Biochemist: A cysteine sits on a short strand of our target, an archaeal pyrimidine dimer DNA glycosylase, between a helix and a long loop.

The target is: MQIFRPYLDHRKSAAFLDDLRLGKQRVEAKLVIKVILRKMGVLRDGKRGWLNHPIVQMYFNGGRPYLADLVAYFHAVVDEWKRRGFKNSVDLSDLISLLSKVEGEAGSPVTHIHEVEYRRALLLKDPCHYLYKLGEEELREILETDPVPINGVNTWLFKRLDSYWELVKRLKRGEVVCKSLFPYSRGTF

The starting minibinder is: GYVRFKNKESVKLVISLLEEGDKDQRKIAKAIKEELKGVDLNDLEKVSKVFDKAYEAAEKERSR

Folding the sequences together gives this model.
Amino acid sequence: MQIFRPYLDHRKSAAFLDDLRLGKQRVEAKLVIKVILRKMGVLRDGKRGWLNHPIVQMYFNGGRPYLADLVAYFHAVVDEWKRRGFKNSVDLSDLISLLSKVEGEAGSPVTHIHEVEYRRALLLKDPCHYLYKLGEEELREILETDPVPINGVNTWLFKRLDSYWELVKRLKRGEVVCKSLFPYSRGTF
Amino acid sequence: GYVRFKNKESVKLVISLLEEGDKDQRKIAKAIKEELKGVDLNDLEKVSKVFDKAYEAAEKERSR
Repeated sequence: MQIFRPYLDHRKSAAFLDDLRLGKQRVEAKLVIKVILRKMGVLRDGKRGWLNHPIVQMYFNGGRPYLADLVAYFHAVVDEWKRRGFKNSVDLSDLISLLSKVEGEAGSPVTHIHEVEYRRALLLKDPCHYLYKLGEEELREILETDPVPINGVNTWLFKRLDSYWELVKRLKRGEVVCKSLFPYSRGTF
Repeated sequence: GYVRFKNKESVKLVISLLEEGDKDQRKIAKAIKEELKGVDLNDLEKVSKVFDKAYEAAEKERSR
């Protein structure tokens, strides 16, 4: 369960995601919203999953949730999904009245450190896609700085960082050419 | 195709990354290594066909 925010800007973040992650992000963003509403006591459907998940805790913010930021991102993700020509059945219409009952925190829990680490994680998840979406400064930042742990980043990717950087060099030199180098991790639930 | 290589060192690197990856990546690495038994890794066209076959099988299985 992830909320990928490679940028503070919602629309830029949604546009950055590959189709696979964008499609899942619609569903997972709504899921996190619902878990926060359960933690706030305004959604009472008997479900108890994910209450202590690190990404939920980040947005829950100790009872002053960044719901406005998360809802704005949900809409940006759905808008981008539709712009790419995909059909969408995920919306927040069933939650509107509940969302109005919550006093939240303005702004976003996403910092520059989060942006960098989400871009790093996405590059490692799909180098063939993300190498060519990153600007030179963004790529330099990822390659020349040590990773900082954040919620939702799969830490096993960081165990092999030197090998992944060698792969990036080989991709840039044309020694590897790919549409998809690593088959999808989402099939592994 | 899914992937092409210019040298055997790149082939070895990618196999190494798949072997220590997630469950699906490890399964694909196992299939690739089995099909590459006795294959000269400098035969890059054959290597790429082996990768394509393994990726196609994994994609079809996930799509079901």

Structural biologist: Every structure and effect on binding here is a computational prediction, not a measurement.

Biochemist: The binder's Arg4 makes a backbone hydrogen bond with target Val177. Would Arg4Val be preferred over the starting design?

Structural biologist: Yes, it is predicted to bind better and becomes the incumbent. The same bond remains, so contacts don't explain the gain; perhaps beta-branched valine steadies the strand.

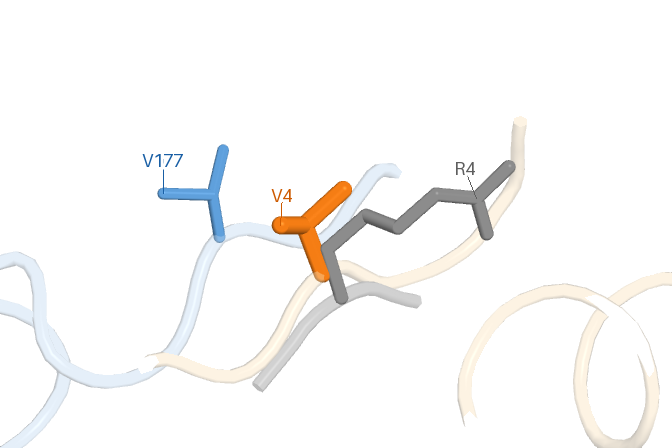
Arg4Val beside target Val177, with the old side chain gray, the new one orange and target residues blue. Here and below, any dashes link polar atoms that lie close in one sampled model; the text follows the consensus of the predictions, so the two can differ.

Biochemist: Leu13, in the binder's first helix, rests against target Ser163, Glu166 and Leu167. Is Leu13Glu worse than the incumbent?

Structural biologist: Yes, far worse in the prediction. No reliable placement emerges, probably because a carboxylate suits neither greasy Leu167 nor acidic Glu166.

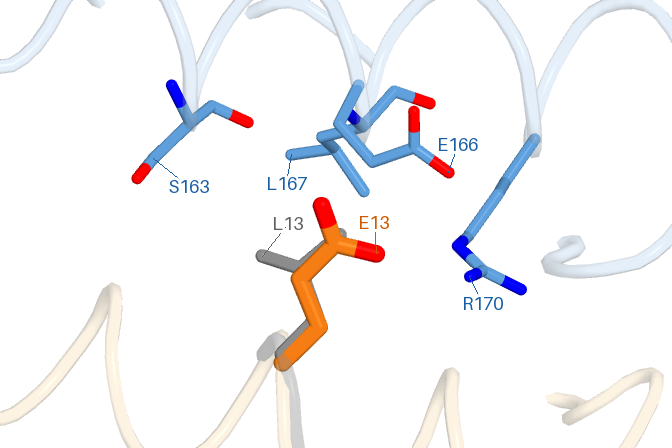
Leu13Glu overlaid on the earlier pose, with target Ser163, Glu166, Leu167 and Arg170.

Biochemist: The binder's Val4 pairs with the backbone of target Val177. What's the verdict on Val4Glu?

Structural biologist: Unfavourable, with much weaker predicted binding. The model cannot settle on a complex. Arginine and valine both fit here, so negative charge or a poorer strand preference may be responsible.

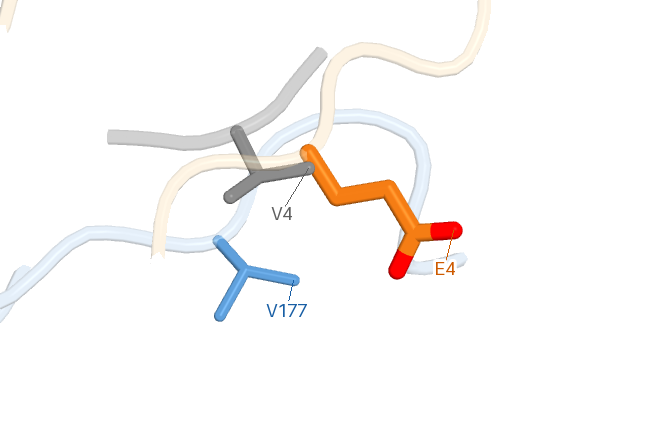
Val4Glu overlaid on the earlier pose, with target Val177.

Biochemist: Arg62, in the binder's third helix, only grazes target Pro183, Tyr184 and Ser185. Would Arg62Val be a stronger or weaker candidate?

Structural biologist: Much weaker, the model suggests. Valine makes no lasting contact and the binder shifts, pulling its Gln25 off target Phe182 and breaking its Tyr55 hydrogen bond to target Leu181. Arginine's light contacts hardly explain that; valine may unsettle the helix.

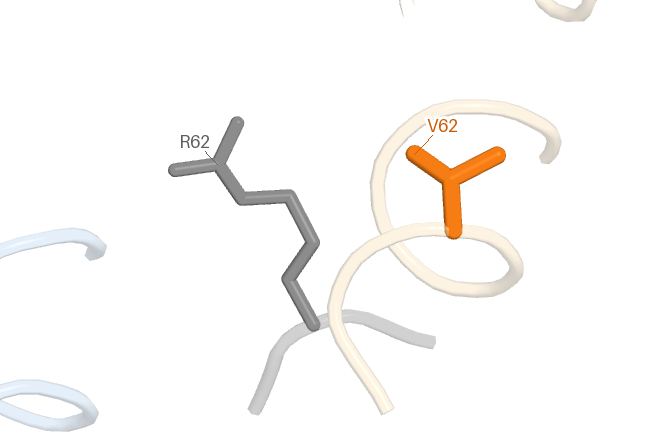
Arg62Val, with the old binder overlaid on the new pose and no target residue near enough to draw.

Biochemist: Val3, on the binder's strand, touches target Cys178. Does Val3Glu hold on as well?

Structural biologist: No, it is expected to hold on far less well. Its position becomes uncertain, presumably because burying a charge against the cysteine is costly.

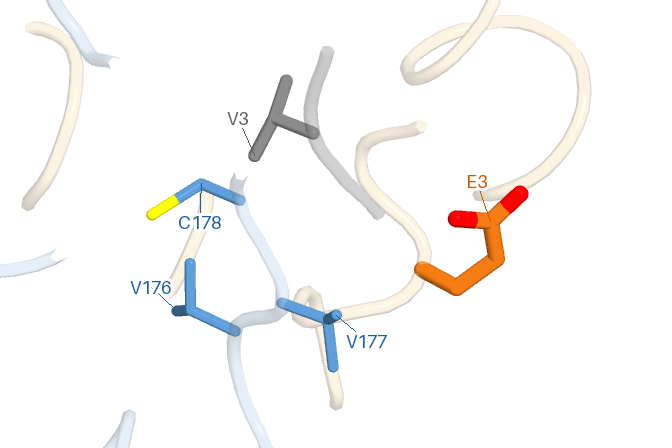
Val3Glu overlaid on the earlier pose, with target Val176, Val177 and Cys178.

Biochemist: Asp22, in a binder loop, has no consistent target contact. What happens with Asp22Asn?

Structural biologist: Predicted binding improves, and this candidate becomes the incumbent, keeping Val4. Asn22 hydrogen-bonds to the backbone of target Tyr184, plausibly because an amide can donate a hydrogen where a carboxylate cannot.

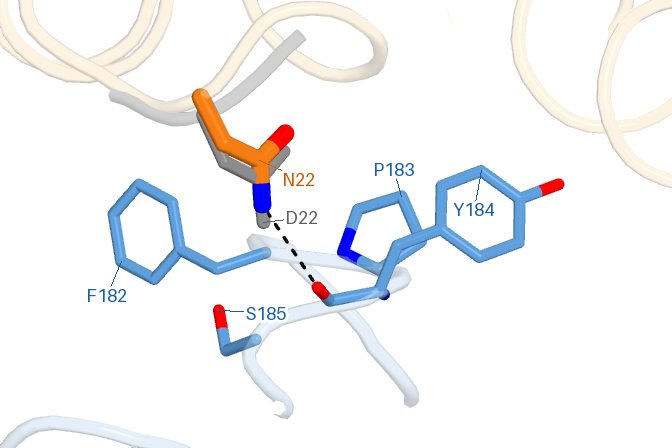
Asp22Asn with target Phe182, Pro183, Tyr184 and Ser185.

Biochemist: The binder's Glu20 lies against target Arg160. Would Glu20Tyr be preferred over the incumbent?

Structural biologist: No, the incumbent is predicted to bind far better. The candidate finds no dependable pose. I suspect the ring is too bulky, and it gives up a charge that complements the arginine.

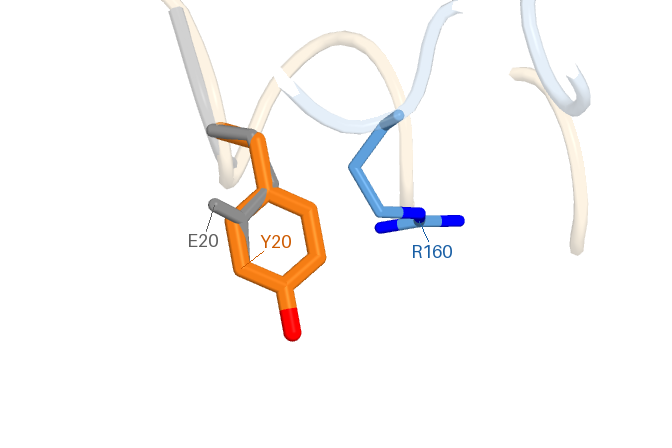
Glu20Tyr overlaid on the earlier pose, with target Arg160.

Biochemist: In the incumbent, Val3 touches target Cys178 and Leu181. Is Val3Ile worse at binding?

Structural biologist: Yes, it is computed to be worse. Isoleucine keeps Cys178 but trades Leu181 for Val176. Taken with the glutamate result, this suggests a spot that wants a small nonpolar group.

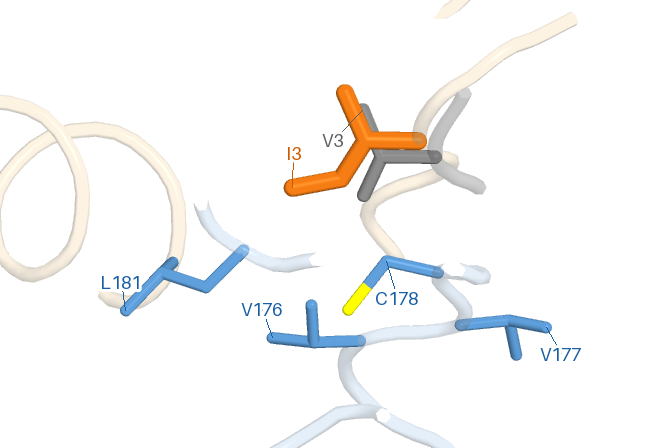
Val3Ile with target Val176, Val177, Cys178 and Leu181.

Biochemist: Glu56, in the binder's third helix, has no stable partner on the target. What's the verdict on Glu56Lys?

Structural biologist: Neutral: predicted binding is about the same, and the incumbent stays. Lysine doesn't engage the target either, which likely explains why reversing the charge matters so little.

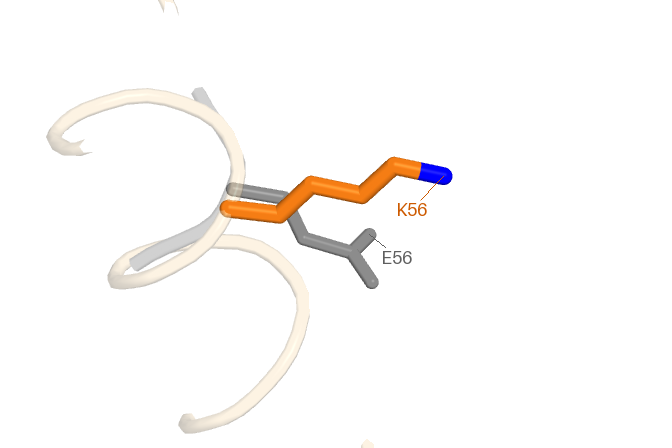
Glu56Lys, with no target residue near enough to draw.

Biochemist: The binder's Leu17 nestles among target Ser163, Tyr164, Leu167 and Phe182. Would Leu17Phe be stronger or weaker?

Structural biologist: Far weaker, by the prediction. Phenylalanine meets target Pro127, Leu167 and Leu181, and its backbone bonds to Arg160. Some contacts form elsewhere, but the binder's Val3 and Val14 leave Leu181, and its Ser16 loses a hydrogen bond to Arg160. The ring seems too large to fit without rearranging the interface.

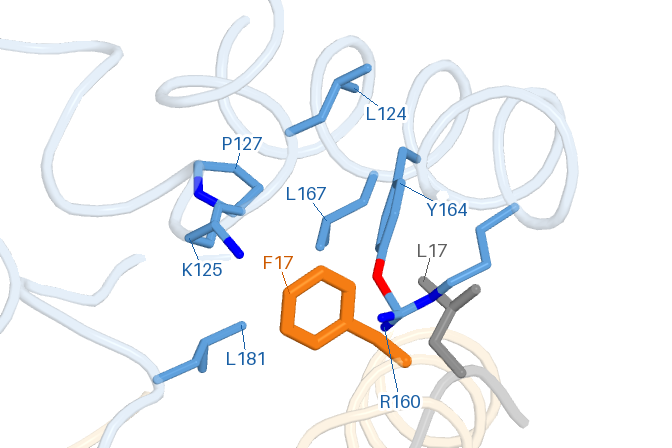
Leu17Phe with target residues including Pro127, Arg160, Tyr164, Leu167 and Leu181.

Biochemist: The binder's Tyr55 hydrogen-bonds to the backbone of target Leu181 and leans on that residue and Pro183. Does Tyr55His hold on as well?

Structural biologist: No, its modelled hold is weaker. Histidine still touches Leu181 but bonds to the backbone of target Ser180, as does the binder's Tyr2. Contact with Pro183 disappears, and the binder's Gln25 leaves Phe182. The shorter side chain probably cannot span the loop as tyrosine does.

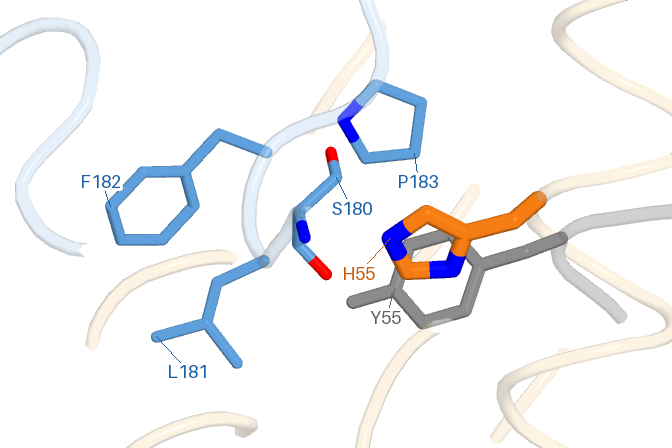
Tyr55His with target Ser180, Leu181, Phe182 and Pro183.

Biochemist: What happens when the binder's Glu20, against target Arg160, is mutated as Glu20Lys?

Structural biologist: Binding is predicted to deteriorate. Lysine still touches Arg160, but the arginine's bond to binder Ser16 is lost. Repulsion between like charges is a plausible cause.

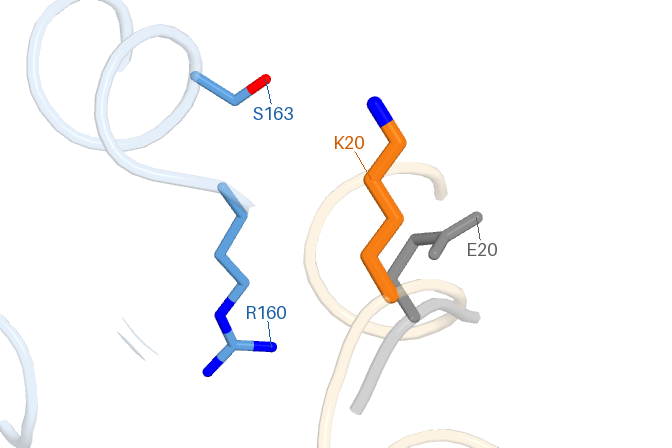
Glu20Lys with target Arg160 and Ser163.

Biochemist: Would Leu17Glu, replacing the binder leucine amid target Ser163, Tyr164, Leu167 and Phe182, be preferred over the incumbent?

Structural biologist: No, the incumbent's computed binding is much better. No convincing complex forms, likely because a charge would be stranded in a largely hydrophobic pocket.

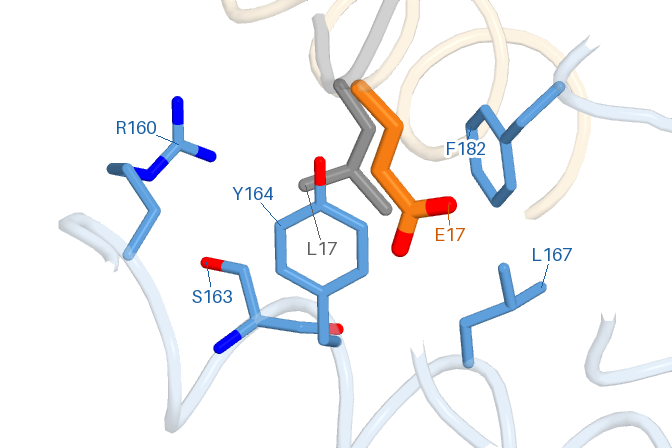
Leu17Glu overlaid on the earlier pose, with target Arg160, Ser163, Tyr164, Leu167 and Phe182.

Biochemist: Leu17Ile puts leucine's isomer into that same pocket. Is it worse at binding?

Structural biologist: Yes, the prediction is worse, though less severely than with phenylalanine or glutamate. Isoleucine touches the same target residues, yet binder Ser16 loses its bond to Arg160. Branching nearer the backbone may nudge the helix, so shape appears to matter alongside size and greasiness.

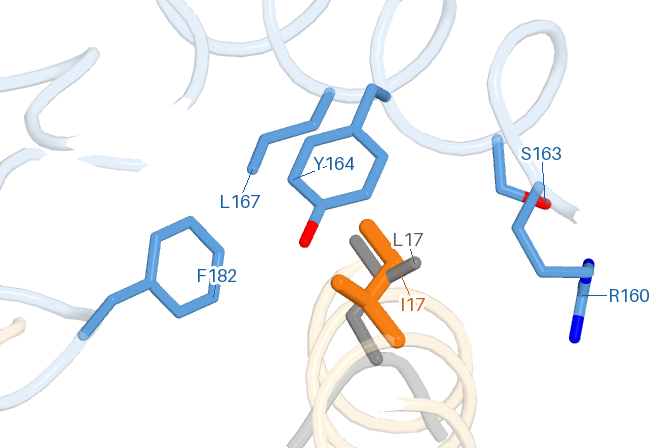
Leu17Ile with target Arg160, Ser163, Tyr164, Leu167 and Phe182.

Biochemist: The binder's Ser16 hydrogen-bonds to target Arg160. What's the verdict on Ser16Trp?

Structural biologist: Strongly unfavourable, with much weaker predicted binding. The model cannot place this candidate with any certainty. Tryptophan removes the hydroxyl and probably crowds the arginine.

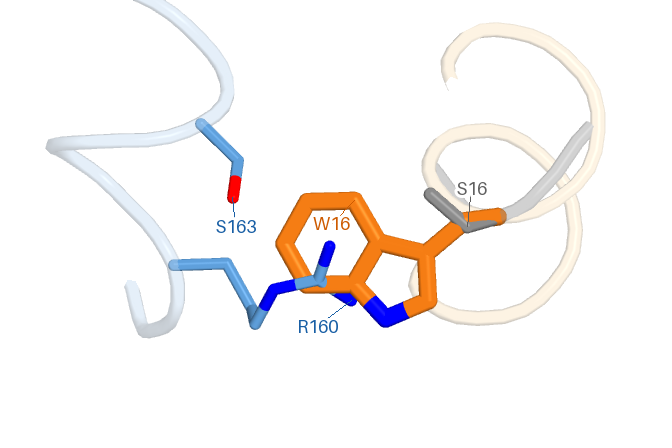
Ser16Trp overlaid on the earlier pose, with target Arg160 and Ser163.

Biochemist: Which design comes out best overall?

Structural biologist: The one carrying Arg4Val and Asp22Asn, which has a confidently modelled interface and is predicted to bind better than the start.

Its sequence is: GYVVFKNKESVKLVISLLEEGNKDQRKIAKAIKEELKGVDLNDLEKVSKVFDKAYEAAEKERSR

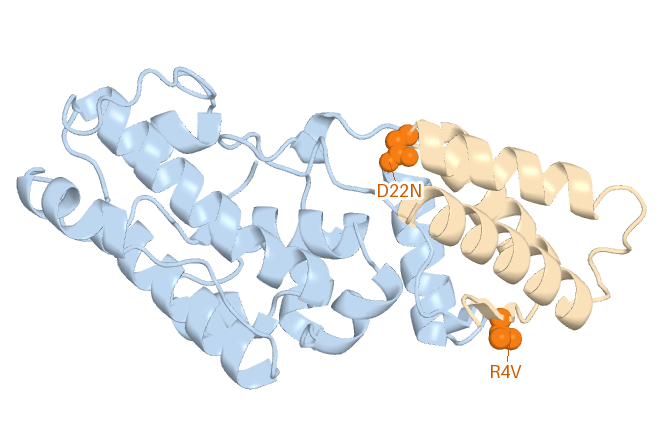
The final complex, with the target pale blue, the binder pale orange and the Arg4Val and Asp22Asn side chains as orange spheres.

Biochemist: So what does this target want from a binder?

Structural biologist: The predictions favor a strand paired with the backbone of target Glu175, Val177 and Lys179, with valine at binder positions 3 and 4. They favor Leu13 and Leu17 against the target helix around Leu167, and small, polar Ser16 and acidic Glu20 beside target Arg160. Along the target's Leu181 to Tyr184 loop, they prefer the binder's Asn22 and Tyr55 for hydrogen bonds to the backbone, and Arg62 over valine. The binder's Asn7 and Ser10 also bond to target Arg170, though their importance is untested.

The modelled results argue against glutamate at binder positions 3, 4, 13 and 17, against aromatic bulk at 16, 17 and 20, and against positive charge at 20. Even isoleucine is predicted to cost binding at 3 and 17, whereas position 56, away from the interface, accepts either charge.